The target is Glutaredoxin 3 from Pseudomonadota.

Target sequence: MPMIEIFSGPNCGYCARAKTLLSERNLAYSDLDISHDENRRELLKRLPRSKTIPQIFIDGEHIGGCEDLEILDQKGELKRLMDPGAQV

Starting antibody Fv, numbered sequentially along each chain: VH: EVQLVESGGVVVQPGGSLRLSCAASGFTLEEYLTSWVRQAPGKGLEWVSLILPYSDDSYYADSVKGRFTISRDNSKNSLYLQMSSLRAEDTALYYCASRLNLNLFQNDYDMDVWGKGTTVTVSS VL: DIQMTQSPSSLSASVGDRVTITCQASQVIKDDLNWYQQKPGKAPKLLIYDASSLQTGVPSRFSGSGSGTDFTFTISSLQPEDIATYYCQQIRTLKDTFGPGTKVDIK

All structures and binding changes here are computed predictions, not measurements.

## Step 1: heavy-chain 54

Is heavy-chain Tyr54Asp a gain or a loss for binding against the starting design, the first baseline?

Result: A predicted loss. In CDR-H2, Tyr54 lies against the target's helical Arg41, Leu44 and Lys45, while the variant has no reliable pose. Aspartate might seem suited to these basic neighbours, but the ring's broad surface probably matters more. Tyr54 stays.

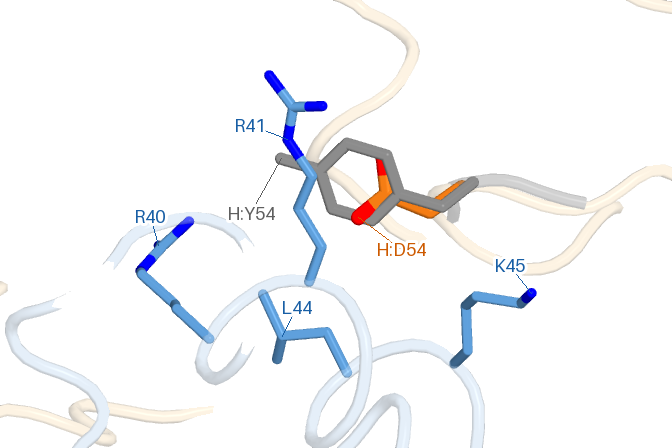
Heavy-chain Tyr54Asp, overlaid on the earlier pose near target Arg40, Arg41, Leu44 and Lys45, with the old side chain gray, the new one orange and the target blue. The close-ups each come from a single predicted structure, whose polar contacts are dashed; the text follows the consensus of the predictions, so the two can differ.

## Step 2: heavy-chain 50 and 105, light-chain 91

What verdict do heavy-chain Leu50Lys and Phe105Leu with light-chain Ile91Thr receive?

Result: Unfavourable; predicted binding goes down. In the baseline, Leu50 grazes target Arg49, Phe105 rests on target Ile34 and Ser35, and Ile91 packs against Arg49 and makes a backbone hydrogen bond to it. The variant cannot be placed confidently. Lysine may repel the arginine, but no substitution is isolated, and none is kept.

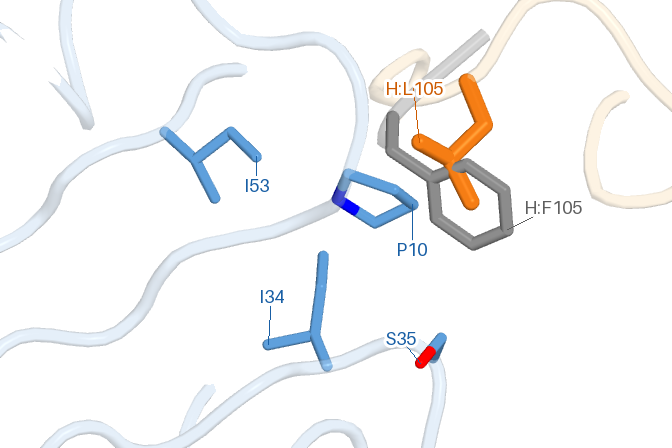
Heavy-chain Phe105Leu near target Pro10, Ile34, Ser35 and Ile53.

## Step 3: heavy-chain 99 and 105

Suppose heavy-chain Arg99Glu and Phe105Pro, both in CDR-H3, are present. Does the antibody become a poorer binder?

Result: No, it is predicted to be a far better one. Arg99 has no stable contact, whereas Glu99 packs against target Arg49 and forms a salt bridge with it. Pro105 gives up the phenylalanine's contacts with target Ile34 and Ser35, and light-chain Tyr49 now meets target Lys51. Reversing the charge beside an arginine is a plausible cause, though proline may also help by shaping the loop. Both enter the baseline.

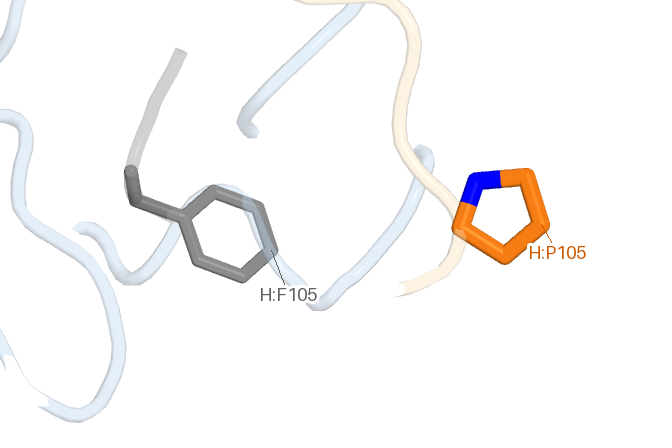
Heavy-chain Phe105Pro, with the old binder overlaid on the new pose and no target residue close enough to draw.

## Step 4: heavy-chain 101

What is the expected outcome of heavy-chain Asn101Ala relative to the baseline?

Result: Binding is likely impaired. This CDR-H3 asparagine hydrogen-bonds to the backbone of target Arg49, packs against Ser50 and bonds through its own backbone to Arg40. Alanine only touches target Leu44, and light-chain Tyr49 loses target Lys51. A polar side chain seems useful for holding the target loop's backbone, so Asn101 stays.

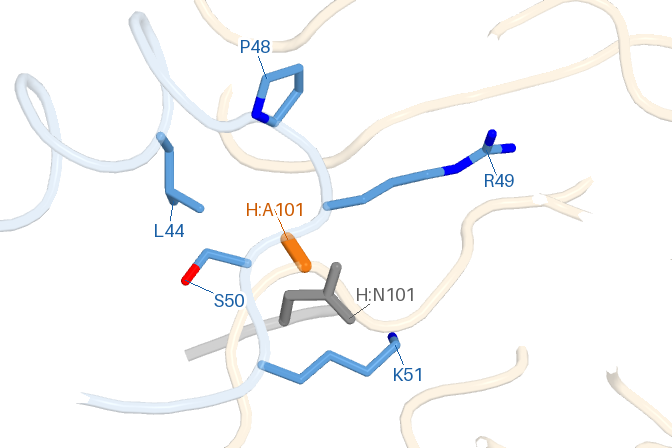
Heavy-chain Asn101Ala near target Leu44, Pro48, Arg49, Ser50 and Lys51.

## Step 5: heavy-chain 99, light-chain 91

Do heavy-chain Glu99Ser and light-chain Ile91Arg together improve, impair or maintain binding?

Result: They are predicted to impair it severely. Both original residues pack against target Arg49, and the variant has no dependable pose. Serine removes Glu99's salt-bridging charge while arginine brings a like charge to Arg49, so either could be responsible. The baseline is unchanged.

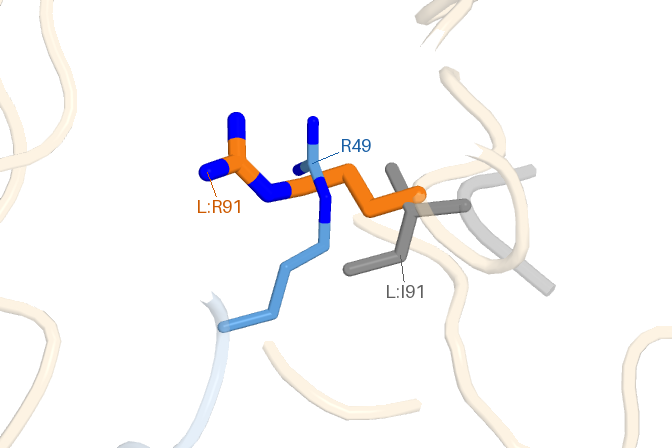
Light-chain Ile91Arg beside target Arg49.

## Step 6: heavy-chain 99

Does heavy-chain Glu99Gln gain or lose affinity compared with the baseline?

Result: It loses predicted affinity. Glutamine gives up the salt bridge and packing with target Arg49 and merely brushes Lys51, although heavy-chain Asn101 adds a hydrogen bond to the backbone of target Ser50. Because glutamine is nearly glutamate's shape, this suggests the negative charge itself matters. Glu99 stays.

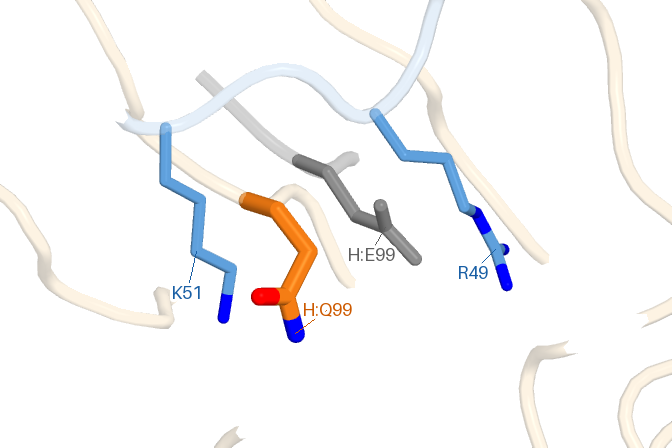
Heavy-chain Glu99Gln near target Arg49 and Lys51.

## Step 7: heavy-chain 50

Would heavy-chain Leu50Ile be a gain or a loss for binding?

Result: Seemingly neither; the prediction is a wash. Both hydrophobic isomers only skim target Arg49 from CDR-H2. Heavy-chain Leu33 picks up target Pro48 and heavy-chain Asn107 hydrogen-bonds to target Arg40, without evident benefit. The baseline keeps Leu50.

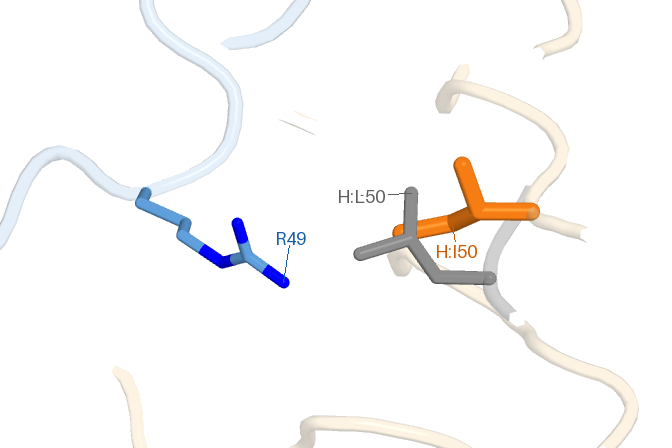
Heavy-chain Leu50Ile beside target Arg49.

## Step 8: heavy-chain 110, light-chain 91 and 94

What is the verdict on heavy-chain Asp110Phe with light-chain Ile91Val and Leu94Tyr?

Result: Favourable; computed binding goes up. In CDR-H3, Phe110 packs against target Lys51, where aspartate has no lasting contact. In CDR-L3, Val91 keeps the packing on target Arg49 and adds a backbone hydrogen bond, while Tyr94 lies against this arginine, which leucine hardly reaches.

Light-chain Thr93 also gains a backbone hydrogen bond to Arg49, and heavy-chain Asn101 bonds to the backbone of target Pro48 and Ser50. Aromatic rings suit the long side chains of lysine and arginine, but the credit cannot be divided. All three join the baseline.

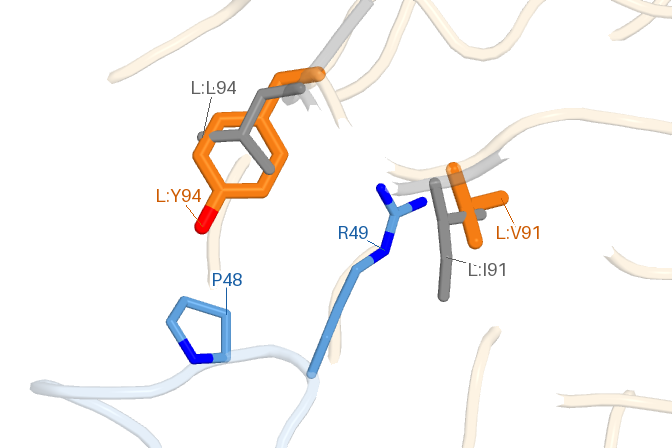
Light-chain Ile91Val and Leu94Tyr near target Pro48 and Arg49.

## Step 9: heavy-chain 102, light-chain 94

With heavy-chain Leu102Asp and light-chain Tyr94Leu, would the antibody bind more poorly?

Result: Yes, according to the prediction. Leu102 in CDR-H3 nestles among target Leu43, Ser50, Lys51 and Thr52, whereas aspartate only grazes Ile34 and Arg40. Leu94 still packs against target Arg49. The pose shifts, and heavy-chain Glu31 trades its salt bridge to target Arg40 for a backbone hydrogen bond, while heavy-chain Tyr32 loses its bond to that arginine. Lost packing at 102 is the likelier cause. Neither substitution is kept.

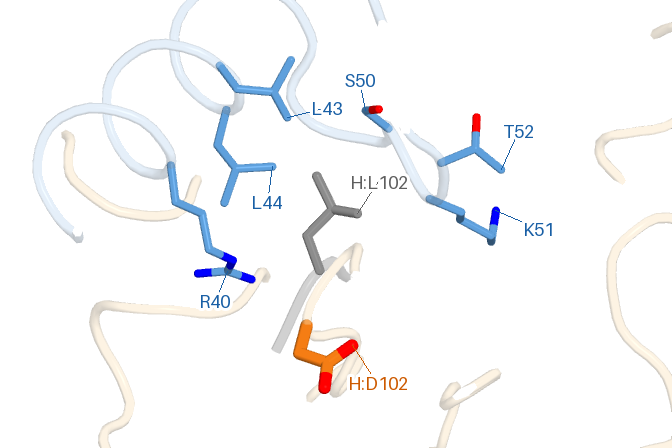
Heavy-chain Leu102Asp near target Arg40, Leu43, Leu44, Ser50, Lys51 and Thr52.

## Step 10: heavy-chain 102 and 109, light-chain 50

How are heavy-chain Leu102Phe and Tyr109Thr with light-chain Asp50Glu expected to compare with the baseline?

Result: Binding is likely comparable. Phe102 keeps leucine's contacts and extends to target Ile34, Arg40 and Ile53, though heavy-chain Leu104 loses Ile34. Thr109 drops tyrosine's faint contact with target Lys51, and Glu50 in CDR-L2 loses aspartate's salt bridge and close packing with that lysine. Gains and losses may cancel. The baseline stands.

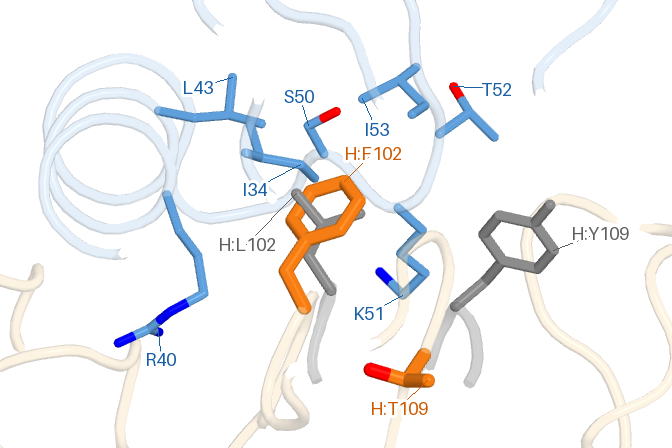
Heavy-chain Leu102Phe and Tyr109Thr near target Ile34, Arg40, Leu43, Ser50, Lys51, Thr52 and Ile53.

## Step 11: light-chain 49 and 96

Are light-chain Tyr49Val and Asp96Asn likely to improve, impair or maintain binding?

Result: They are expected to impair it greatly. At framework position 49, valine still contacts target Lys51, as tyrosine does. In CDR-L3, Asp96 forms a salt bridge with target Arg49, which neutral asparagine scarcely reaches. Heavy-chain Tyr32 gains contact with target Leu44. The missing charge is a plausible cause, though the missing ring may contribute. Both substitutions are dropped.

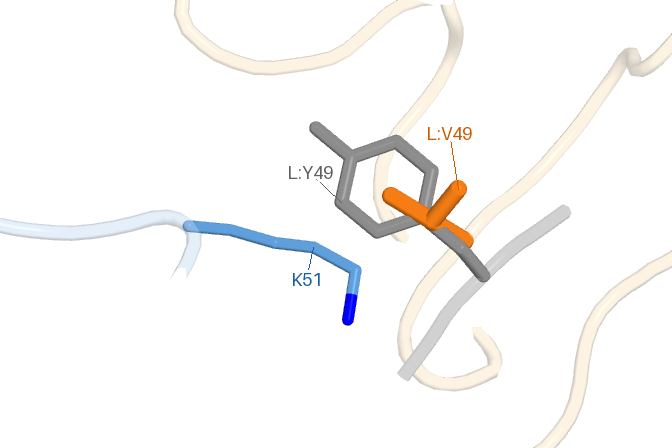
Light-chain Tyr49Val beside target Lys51.

## Step 12: heavy-chain 53 and 102

Do heavy-chain Pro53Gln and Leu102Asp gain or lose affinity for the target?

Result: They lose a great deal of predicted affinity. Gln53 in CDR-H2 keeps proline's packing on target Pro48 and adds a hydrogen bond to its backbone. Asp102 exchanges leucine's packing for a salt bridge with target Arg40.

The pose shifts. Heavy-chain Pro105 reaches target Ile53 and light-chain Tyr94 reaches Pro48, but heavy-chain Tyr32, Asn101 and Phe110 lose target Arg40, Ser50 and Lys51 respectively. The new polar bonds apparently cannot repay these losses, and the baseline holds.

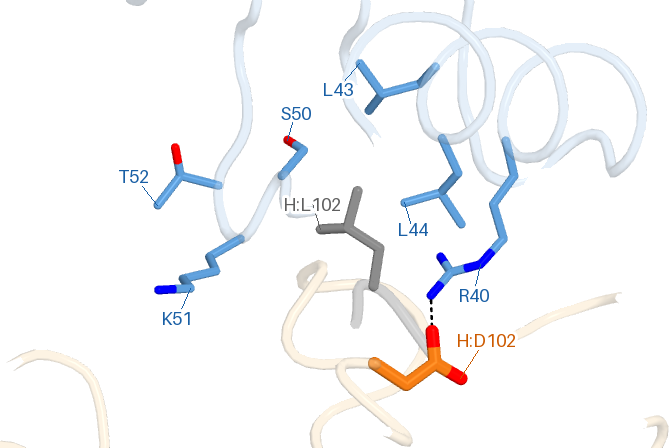
Heavy-chain Leu102Asp among target Arg40, Leu43, Leu44, Ser50, Lys51 and Thr52.

## Step 13: heavy-chain 102

Is heavy-chain Leu102Ala a gain or a loss for binding?

Result: A large predicted loss. Alanine keeps none of leucine's contacts with target Leu43, Ser50, Lys51 and Thr52. This single substitution isolates the position, and suggests that filling the space between the target's helix and loop is central to the interface. Leu102 stays.

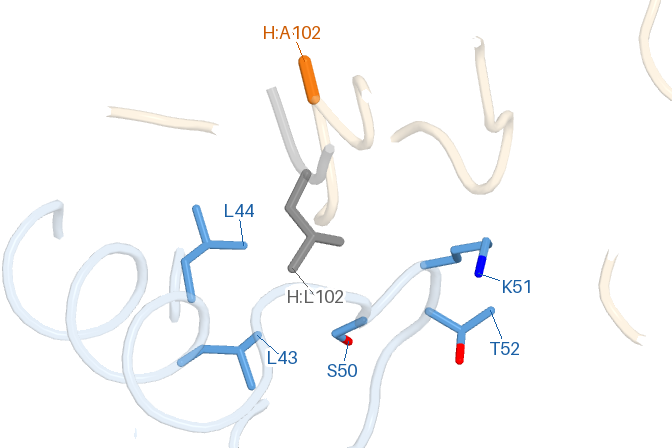
Heavy-chain Leu102Ala near target Leu43, Leu44, Ser50, Lys51 and Thr52.

## Step 14: heavy-chain 102, light-chain 49 and 96

What verdict goes to heavy-chain Leu102Met with light-chain Tyr49Glu and Asp96Asn?

Result: Strongly unfavourable; modelled binding falls sharply. Met102 holds none of leucine's contacts, so hydrophobicity alone may not suffice there. Glu49 packs against target Lys51 without forming a salt bridge, and Asn96 offers target Arg49 a hydrogen bond in place of one. Heavy-chain Asn101 also loses target Pro48, and light-chain Tyr94 loses Arg49. The blame cannot be apportioned, and nothing is carried forward.

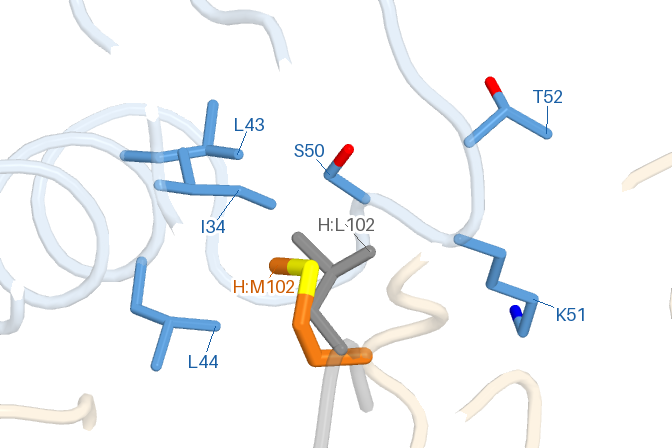
Heavy-chain Leu102Met near target Ile34, Leu43, Leu44, Ser50, Lys51 and Thr52.

## Step 15: heavy-chain 101

Suppose heavy-chain Asn101Tyr is present. Is the antibody then a poorer binder?

Result: Yes, it is predicted to be poorer. Tyrosine packs against target Ser50 and Lys51 but forfeits asparagine's hydrogen bonds to the backbone of Pro48 and Ser50. With both a smaller and a larger replacement faring worse, the compact amide seems to be what fits. Asn101 remains.

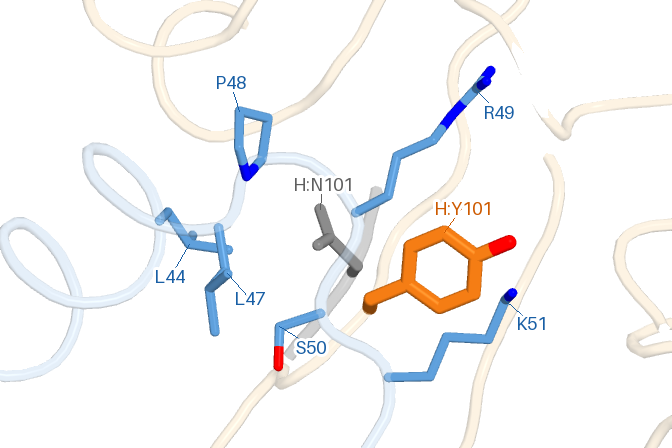
Heavy-chain Asn101Tyr near target Leu44, Leu47, Pro48, Arg49, Ser50 and Lys51.

## Step 16: heavy-chain 107

What binding outcome is expected for heavy-chain Asn107Pro against the baseline?

Result: Likely improved. Asn107 in CDR-H3 has no persistent contact, whereas proline packs against target Ile53, and heavy-chain Asn103 gains a hydrogen bond to target Arg40. The nonpolar ring suits isoleucine and may also steady the antibody loop. Pro107 enters the baseline.

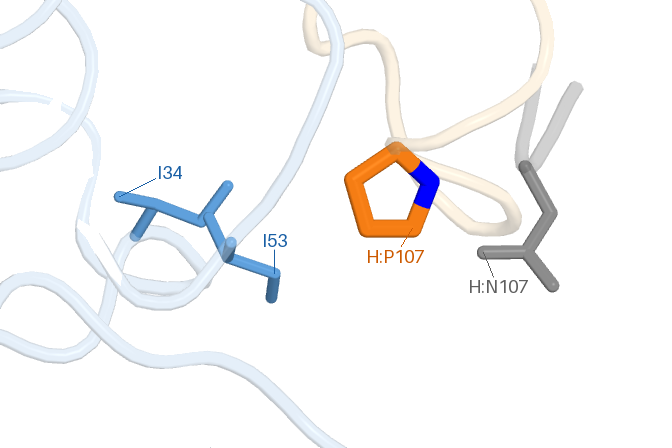
Heavy-chain Asn107Pro near target Ile34 and Ile53, with the old binder overlaid on the new pose.

## The overall best design

The best design carries heavy-chain Arg99Glu, Phe105Pro, Asn107Pro and Asp110Phe with light-chain Ile91Val and Leu94Tyr. It is predicted to bind far better than the start, with a confidently modelled interface.

Final sequence: VH: EVQLVESGGVVVQPGGSLRLSCAASGFTLEEYLTSWVRQAPGKGLEWVSLILPYSDDSYYADSVKGRFTISRDNSKNSLYLQMSSLRAEDTALYYCASELNLNLPQPDYFMDVWGKGTTVTVSS VL: DIQMTQSPSSLSASVGDRVTITCQASQVIKDDLNWYQQKPGKAPKLLIYDASSLQTGVPSRFSGSGSGTDFTFTISSLQPEDIATYYCQQVRTYKDTFGPGTKVDIK

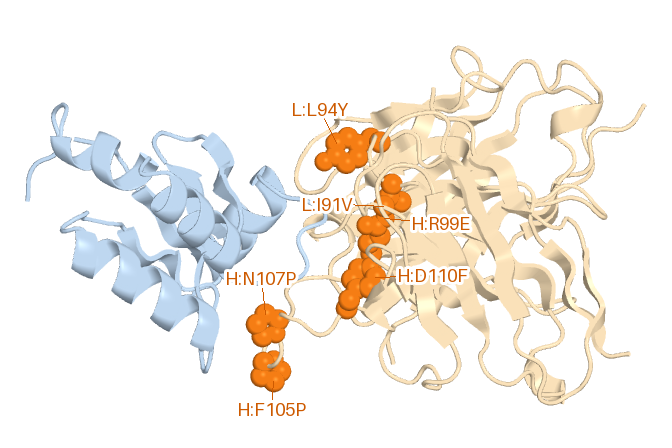
The whole final complex, with the target pale blue, the binder pale orange and side chains that differ from the start as orange spheres.

## What does this target want from a binder?

The predictions favour acids and close packing around the target's basic loop. Target Arg49 takes salt bridges from heavy-chain Glu99 and light-chain Asp96, with heavy-chain Leu33 and light-chain Val91 and Tyr94 packed around it. Target Lys51 pairs with light-chain Asp50 and lies against two rings, light-chain Tyr49 and heavy-chain Phe110.

On the heavy chain, they favour asparagine at 101 to bond to that loop's backbone and leucine at 102 to fill the space beside target Leu43, with phenylalanine a possible alternative. Tyr54 covers the target's helix, while Pro53, Leu104 and Pro107 meet target Pro48, Ile34 and Ile53 respectively. Heavy-chain Glu31, Tyr32 and Asn103 supply polar partners for target Arg40.

The predictions argue against neutralising the acids at target Arg49, adding positive charge near it, or shrinking heavy-chain 102, though some of these changes appear only in combination. They also discourage treating every basic patch as a place for an acid: variants with aspartate at heavy-chain 54 or 102, where packing seems to matter more, all fare worse.